The target is a protein of the DUF3969 family from Acinetobacter, and the sequence used here may be just one domain of it. The site is a mostly helical surface with adjoining loops, where exposed hydrophobic side chains sit among charged ones.

Target sequence: MNNLDLISKLEKIGQLPPERSQDVDDFPLEEFDQHLQSFELPITLEIAKRLIKLSPPSNTGCFGVEWAILHLIESLNVQQLQDLIAHSEQNEVVDLLSIRLKNYLKKNNGEA

The binder is an antibody Fv, a heavy and a light variable domain, and it starts as: VH: DVQLQESGPSLVKPSQTLSLTCSVTGDSSKFVIWSWIRKFPGNRLEYMGYVWYIKDEDYNPSLKSRISITRDTSKNQYYLDLNSVTTEDTATYYCANRSFKYWGQGTLVTVSA VL: DIVLTQSPATLSVTPGNSVSLSCRASQSIGKFLHWYQQKSHESPRLLIKAGKPAESGIPSRFSGSGSGTDFTLSINSVETEDFGMYFCQQGVMPPGTFGGGTKLEIK

This is the structural model for those sequences.
Amino acid sequence: MNNLDLISKLEKIGQLPPERSQDVDDFPLEEFDQHLQSFELPITLEIAKRLIKLSPPSNTGCFGVEWAILHLIESLNVQQLQDLIAHSEQNEVVDLLSIRLKNYLKKNNGEA
Amino acid sequence: DVQLQESGPSLVKPSQTLSLTCSVTGDSSKFVIWSWIRKFPGNRLEYMGYVWYIKDEDYNPSLKSRISITRDTSKNQYYLDLNSVTTEDTATYYCANRSFKYWGQGTLVTVSA
Amino acid sequence: DIVLTQSPATLSVTPGNSVSLSCRASQSIGKFLHWYQQKSHESPRLLIKAGKPAESGIPSRFSGSGSGTDFTLSINSVETEDFGMYFCQQGVMPPGTFGGGTKLEIK
């Protein structure tokens, strides 16, 4: 199964629900996580744009599965990450990615 | 509801491997246990690491050379192996889910000759 | 590595009074600072996640504030069940490091 098939399967399952919501009771979380584990790195920006929409809302989580999404997206280069952040609606993964990229850039560029 | 329980030896000799198991019971079909934390005698908590999936584990850098965290999802069990222990590894060991909402009761492990 | 420094190490308070516990991060962690309570012989309990109550059962007297590097846990009108250890944790970089803790004790 290639990355295009994998992202399509994830989209059919839907967005990760907050772990404290009732929606999580019927969500096939193990299947979702197994598909995330099957991606070949690096992913394309286009796949990342689709993945990031599957994040739970800001200030929530889904048993840590949202970090698997973050790790896949972090296979992109810096310019792609900046583009992704600028054009994505806020959610938990966008919030995490933003601060992690900011800290990465500070370390590599130094501060004058 | 969900319950986590740590099990393993309470006493380990220096230079040996500390091996612990975290067992998850209850409504665990949607719950993923990925983390180990320890509490030292001075009340300091240390995050040890977790397993993402089979090929990518995020460990505390100070432990990375001697730690392994693995899982058996068919048994709802998660494992901690800490190699080459010293008396400084004496602590209460907890398993917890990745979001740290659910914690085990903790198991005290003493490293002594 | 992100180092979290909690202060004070011990805070003595008379029940009914309000207190503030401090956590300072060695580098920016945005809003991703979490607070835990651990009472004697209990496992840690997540109180505040990224500045908000972790669940609806968290008493309203607990609140978290701050972003970047400076964070505060406020307890308005401390109750006797609130005494114990309080830890901060960063949620930005694995490992999710903890602060050294603040012991809240009766004055």
């Amino acid at each position: 199964m290639n990355n295009l098939d994998l992202i399509s399967k994830l989209e059919k399952i839907g967005q990760l629900p907050p772990e404290r919501s009732q929606d999580v009771d019927d969500f096939p979380l193990e299947e979702f996580d197994q598909h995330l584990q099957s991606f070949e790195l690096p992913i394309t920006l286009e796949i990342a744009k689709r993945l990031i929409k599957l994040s739970p809302p800001s200030n929530t989580g889904c048993f840590g599965v949202e970090w698997a999404i973050l790790h896949l997206i972090e296979s992109l280069n810096v310019q792609q990450l900046q583009d992704l952040i600028a054009h994505s609606e806020q959610n938990e993964v966008v919030d995490l990615l933003s601060i992690r990229l900011k800290n990465y850039l500070k370390k590599n560029n130094g501060e004058a | 509801d969900v319950q986590l329980q740590e099990s393993g030896p309470s006493l380990v000799k220096p230079s040996q491997t500390l091996s612990l198991t975290c067992s998850v019971t209850g409504d665990s079909s949607k719950f993923v246990i990925w983390s180990w934390i320890r509490k030292f005698p001075g009340n300091r908590l240390e995050y040890m690491g977790y397993v993402w999936y089979i090929k990518d584990e995020d460990y505390n850098p100070s432990l990375k050379s001697r730690i392994s965290i693995t899982r058996d999802t068919s048994k709802n069990q998660y494992y901690l192996d800490l190699n080459s222990v010293t008396t400084e590894d004496t602590a209460t060991y907890y398993c917890a889910n990745r979001s740290f909402k659910y914690w085990g009761q903790g198991t005290l492990v003493t490293v002594s000759a | 590595d992100i180092v979290l420094t909690q202060s004070p190490a011990t805070l003595s308070v008379t029940p009914g009074n309000s207190v503030s516990l401090s956590c300072r991060a060695s580098q920016s962690i945005g809003k991703f600072l979490h607070w835990y309570q651990q009472k004697s012989h209990e496992s840690p309990r997540l109180l505040i996640k990224a500045g908000k109550p972790a669940e609806s059962g968290i008493p309203s007297r607990f609140s978290g504030s701050g972003s970047g590097t400076d964070f505060t846990l406020s307890i308005n009108s401390v109750e006797t069940e609130d005494f114990g250890m309080y830890f901060c944790q960063q949620g930005v970089m694995p490992p999710g490091t903890f602060g050294g803790g603040t012991k809240l004790e009766i004055k």

Residues are numbered sequentially along each chain rather than by an antibody scheme. Binder residues are labelled heavy or light, and all others belong to the target. Every structure and binding outcome here is computed, not measured.

At the start, heavy F31, W52 and R98 lie against the target patch formed by F63, G64, W67 and A68, while heavy K30 pairs with D25. Light F32 and V92 cover I99, and light K31 pairs with D95. Each candidate is built on the running best and compared with it.

The first candidate, heavy D56V, likely ties with the starting design on binding. Neither aspartate nor valine makes a lasting target contact from this spot in CDR-H2, so losing the charge appears to matter little. The starting design remains the running best.

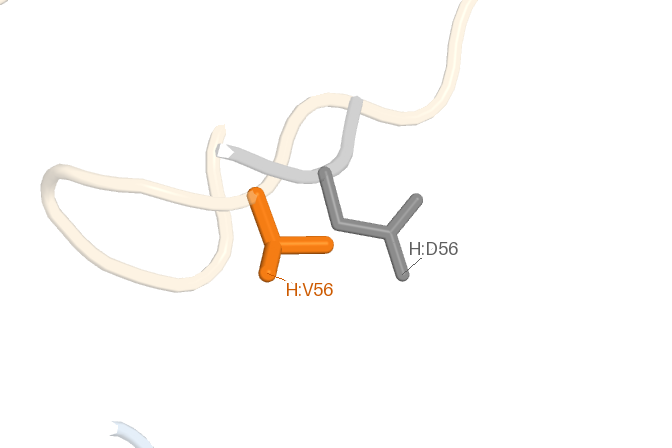
Heavy D56V, with no target residue near enough to draw; in these close-ups, old side chains are gray, new ones orange and target residues blue. Here and below, any dashes link polar atoms that lie close in one sampled model; the text goes by what most predictions agree on, which may be fewer bonds.

Once light S28T/I29F is in the sequence, predicted affinity is far lower, and the pair is dropped. In CDR-L1, light S28 has a backbone hydrogen bond to N103, and light I29 only grazes I99. The variant cannot be placed reliably on the target. Bulkier side chains might distort the loop, but there are no trustworthy new contacts to check that against.

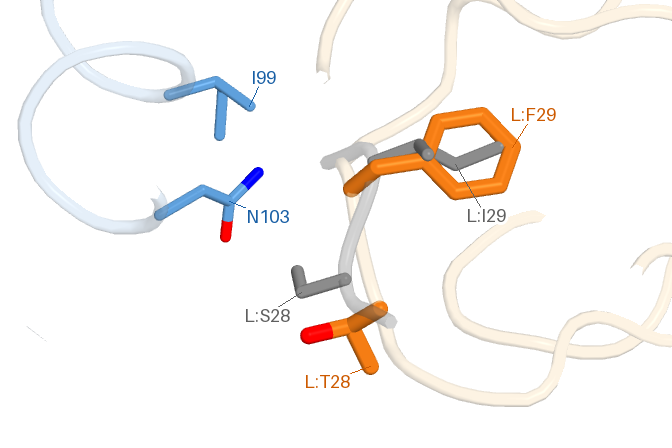
Light S28T/I29F, with target I99 and N103.

Next comes heavy R98F with light F32Y, and the modelled hold on the target is tighter. In CDR-H3, phenylalanine packs against G64 and W67 as arginine did, offering an uncharged ring to a largely nonpolar patch. In CDR-L1, tyrosine keeps the contacts with L96 and I99, trades D95 for E92, and hydrogen bonds to that glutamate. Both changes make chemical sense, though neither is tested alone. This becomes the running best.

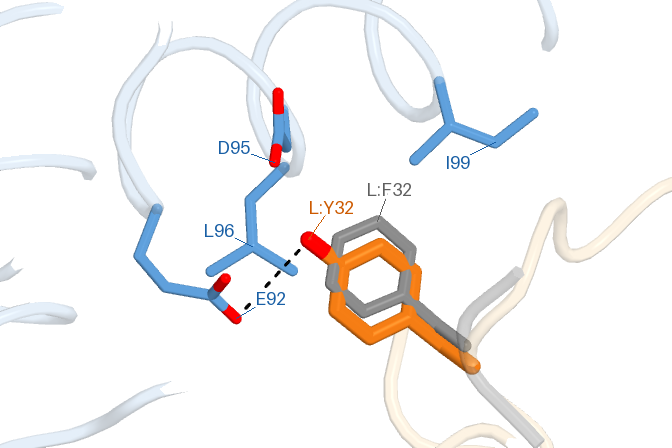
Light F32Y, with target E92, D95, L96 and I99.

With that as the baseline, heavy I33P/E57Q/F98W lowers predicted affinity. Heavy I33 rests on G64, whereas proline only brushes F63. Glutamine at heavy 57 loses a faint contact with H71, and tryptophan at heavy 98 reaches the same G64 and W67 as phenylalanine. The larger ring finds no new partner, and lost packing at heavy 33 may be part of the cost. None of these is kept.

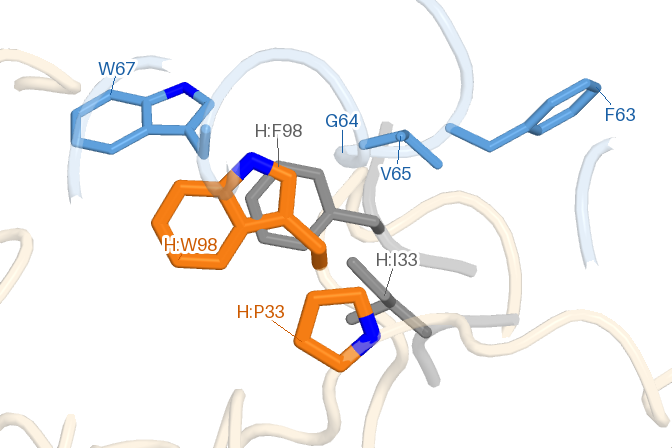
Heavy F98W and I33P, with target F63, G64, V65 and W67.

The variant combining heavy K30A/Y53W with light S28N is also expected to bind less well. Alanine at heavy 30 still touches F63, as lysine does in the current model, and asparagine at light 28 preserves the backbone bond to N103. Tryptophan at heavy 53, in CDR-H2, extends from Q37 to A68 and L72, and heavy I54 picks up H71. These contacts do not explain the decline, a reminder that touching more of the target is no guarantee. The running best stands.

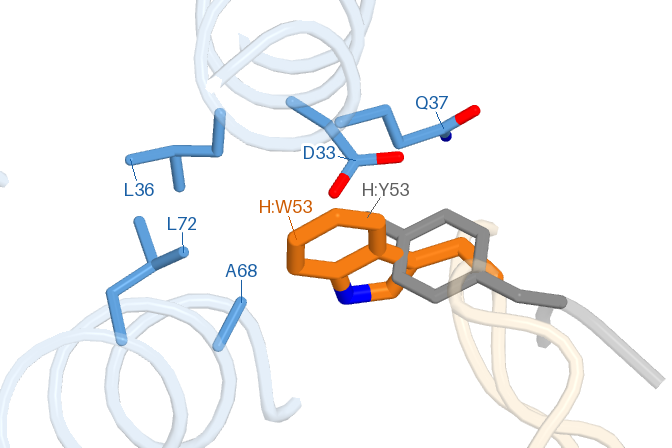
Heavy Y53W, with target D33, L36, Q37, A68 and L72.

Against the running best, heavy Y53N with light V92D likely loses on binding by a wide margin. Heavy Y53 lies on Q37, while light V92, in CDR-L3, packs against I99 and makes a backbone hydrogen bond to R100. No dependable pose emerges for the variant, which is discarded. Removing a ring and putting a charge beside an isoleucine could each be costly.

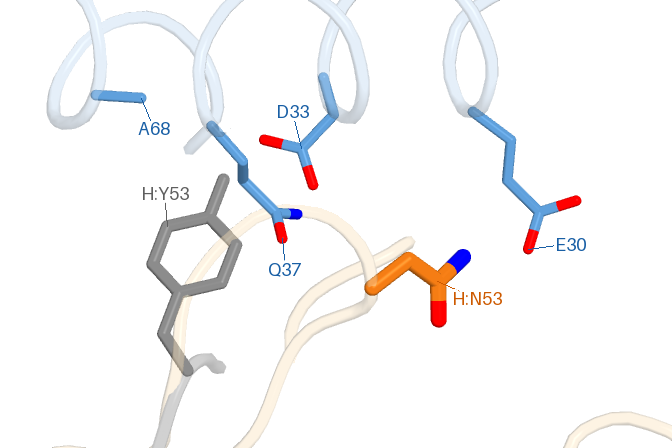
Heavy Y53N overlaid on the earlier design's pose, with target E30, D33, Q37 and A68.

With heavy F31Y/S99R and light P94Y in place, affinity is predicted to be much lower. Beforehand, heavy F31 packs on F63, heavy S99 just reaches E19, and light P94 sits against W67. All the replacements are larger, so crowding is plausible, but the modelled complex is too uncertain to locate the problem. The set is left behind.

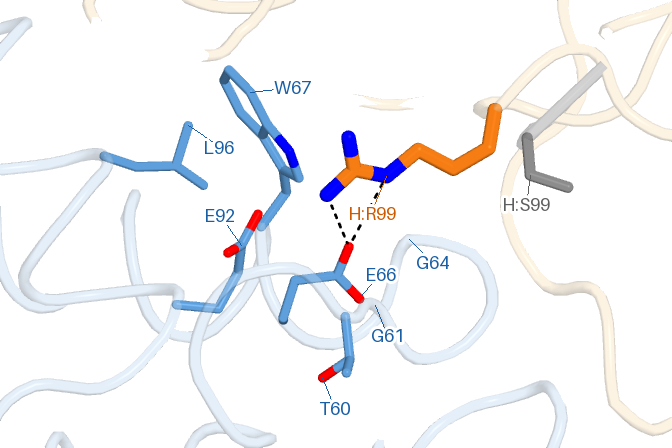
Heavy S99R, with target residues including G64, E66, W67 and E92.

The next change is light K31N/Y32D/V92M, and the computed hold is far looser. Light K31 had been hydrogen bonding to N59 and forming salt bridges with E92 and D95, with light Y32 and V92 covering I99. The new pose is unreliable. Still, removing a positive charge and adding a negative one beside these acidic target residues looks unfavorable, as does giving up the ring over L96 and I99. Nothing carries forward.

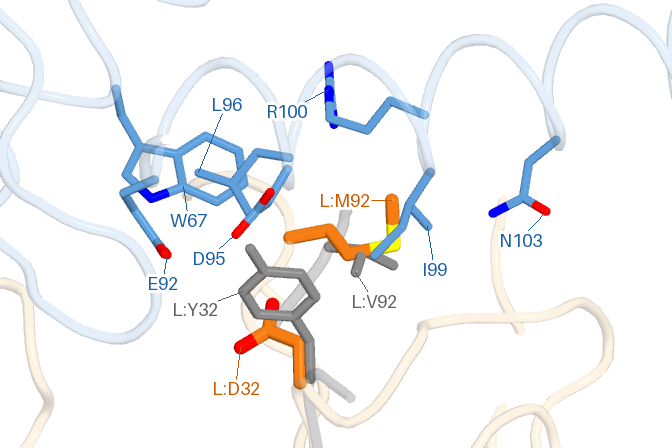
Light V92M and Y32D, with target residues including E92, D95, L96, I99 and R100.

Light V92W/P94Y sharply lowers predicted affinity from the same baseline. Large aromatics replace the compact CDR-L3 residues that meet I99 and W67, and the variant finds no convincing placement, so it is rejected. Aspartate, methionine and tryptophan at light 92 have now all appeared in poor candidates. That suggests valine suits the position, although each came with other substitutions.

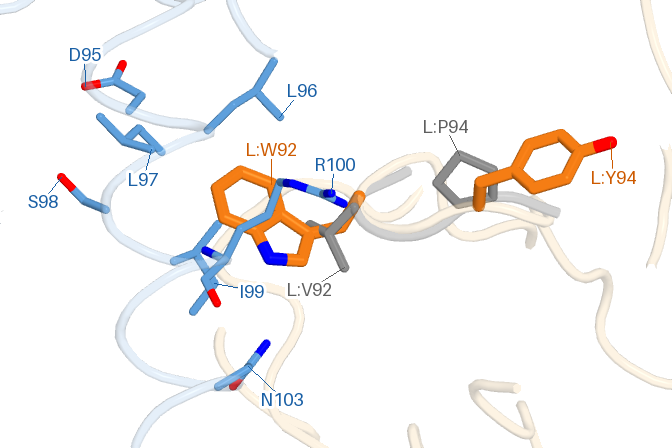
Light V92W/P94Y overlaid on the earlier design's pose, with target residues including L96, I99, R100 and N103.

Predicted binding is impaired in the variant carrying heavy Y53R/S99D and light Y32R. Arginine at heavy 53 keeps its contact with Q37 and bonds to that residue's backbone. Aspartate at heavy 99 pairs with R20 but sits near the like charge of E19. Arginine at light 32 forms salt bridges with E92 and D95 and still touches L96, but loses I99. Elsewhere, heavy W52 gains a hydrogen bond to D33 and packing on L36, while light K49 comes close to the similarly positive R20. Repulsion and lost aromatic packing may outweigh the new bonds. The running best is unchanged.

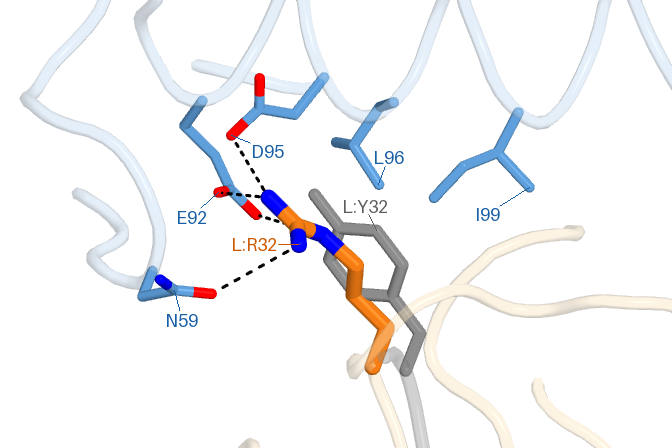
Light Y32R, with target N59, E92, D95, L96 and I99.

Heavy K30R with light Y32G likely loses heavily to the running best on binding, and is set aside. Heavy K30 was touching F63, and arginine preserves its charge. Glycine at light 32, however, removes the whole side chain that engaged E92, L96 and I99. That makes it the likelier culprit, though the model offers no firm pose to confirm it.

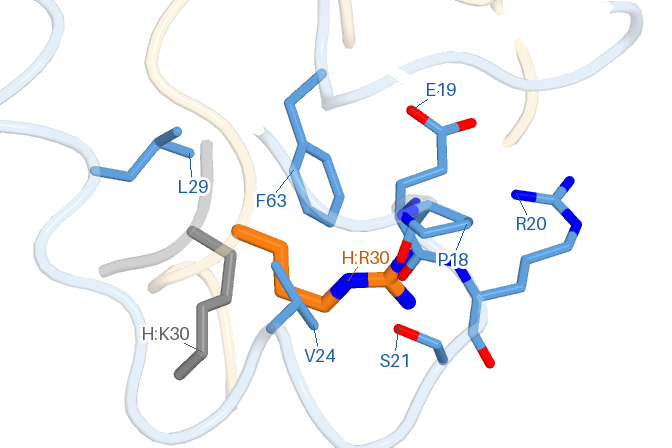
Heavy K30R overlaid on the earlier design's pose, with target residues including R20, V24, L29 and F63.

Once light M93D is in the sequence, affinity is expected to be higher. Methionine at this CDR-L3 position scarcely contacts R100, whereas aspartate forms a salt bridge with it. Because the substitution comes alone, it earns the credit, and charge complementarity is the natural explanation. It joins the running best.

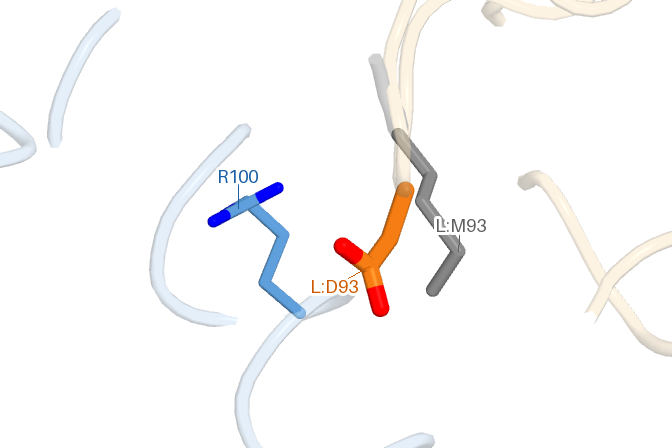
Light M93D, with target R100.

Switching to heavy I33F with light E55F loosens the modelled hold. Phenylalanine at heavy 33 keeps G64 and adds V65, while light 55, in CDR-L2, only skims R20 before and after. The contacts give no clear cause, though the light chain does lose a negative charge near an arginine. With both proline and phenylalanine appearing in weaker candidates, heavy 33 may prefer isoleucine. Neither substitution stays.

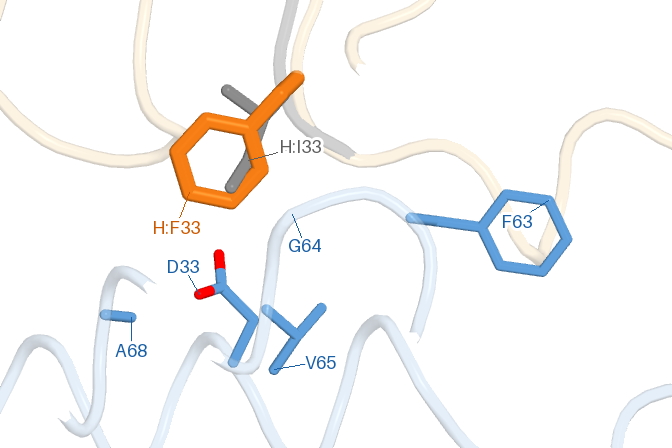
Heavy I33F, with target D33, F63, G64, V65 and A68.

Relative to the running best, heavy K30R/V32Y/D58M raises predicted affinity. In the current model, heavy K30 touches V24 and F63 and pairs with D25. Arginine keeps F63 and hydrogen bonds to the backbone of V24, D25 and F27, a good use of its multiple donors. Its CDR-H1 neighbor at heavy 32 goes from packing on E30 and D33 to packing on L29 and E30, with a hydrogen bond to the E30 backbone. Heavy 58 stays out of contact. The set is adopted, with credit undivided, and the return of heavy K30R supports blaming light Y32G for the earlier loss.

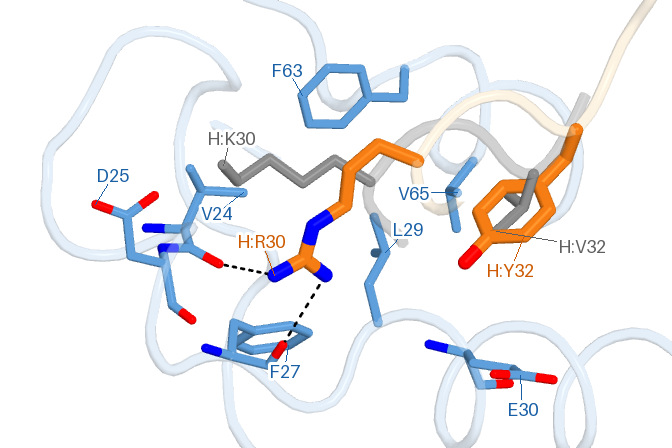
Heavy K30R and V32Y, with target residues including V24, D25, F27, L29, E30 and F63.

For heavy I54L/K101E with light P94E, computed binding is improved. Glutamate at light 94 retains the packing on W67 and adds a hydrogen bond to H71, so this position can accept something other than proline. Heavy 54 goes from packing on Q34 and Q37 to lightly touching E30 and Q34. Heavy 101, previously without a stable contact, now puts a negative charge near E19, although framework residue light K49 gains a salt bridge to that same glutamate. The new polar contacts plausibly outweigh the drawbacks, and the whole set is kept.

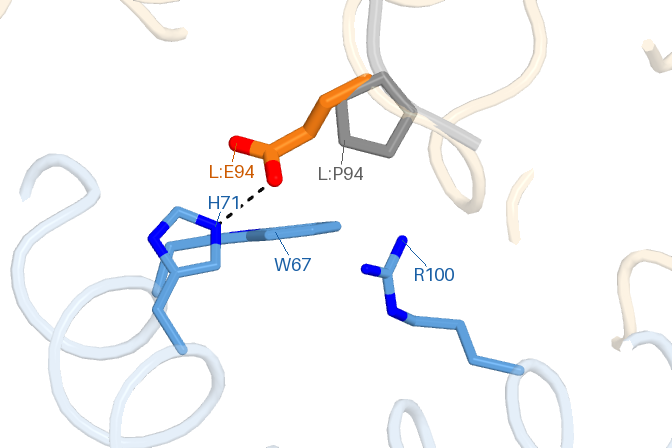
Light P94E, with target W67, H71 and R100.

That candidate is the best overall, with a confidently modelled interface and far better predicted binding than the start. It carries heavy K30R/V32Y/I54L/D58M/R98F/K101E and light F32Y/M93D/P94E.

Final sequence: VH: DVQLQESGPSLVKPSQTLSLTCSVTGDSSRFYIWSWIRKFPGNRLEYMGYVWYLKDEMYNPSLKSRISITRDTSKNQYYLDLNSVTTEDTATYYCANFSFEYWGQGTLVTVSA VL: DIVLTQSPATLSVTPGNSVSLSCRASQSIGKYLHWYQQKSHESPRLLIKAGKPAESGIPSRFSGSGSGTDFTLSINSVETEDFGMYFCQQGVDEPGTFGGGTKLEIK

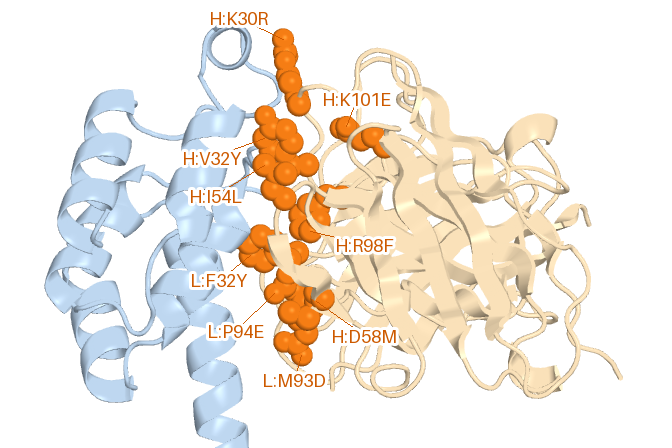
The whole final complex, with the target pale blue, the binder pale orange and side chains that differ from the start as orange spheres.

For this target, the predictions favor nonpolar packing bordered by well-matched polar groups. The surface from F63 to A68 takes phenylalanines at heavy 31 and 98, isoleucine at heavy 33 and tryptophan at heavy 52. The stretch from V24 to E30 suits arginine at heavy 30 and tyrosine at heavy 32, both able to bond to the target's backbone. The helix bearing L96 and I99 favors tyrosine at light 32, which also reaches E92, and a compact valine at light 92.

Around the edges, the models favor glutamate at light 94 toward H71, lysine at light 49 toward E19, and aspartate at light 93 near R100. That aspartate is the only gain isolated by a single substitution, though its salt bridge is not among the final model's main contacts.

The predictions argue against stripping the ring from light 32, putting acid beside E92 and D95, or loading CDR-L3 with large aromatics, and no candidate that replaces heavy Y53 comes out ahead. These warnings all rest on combined substitutions, so they are firmer for the combinations than for any one residue.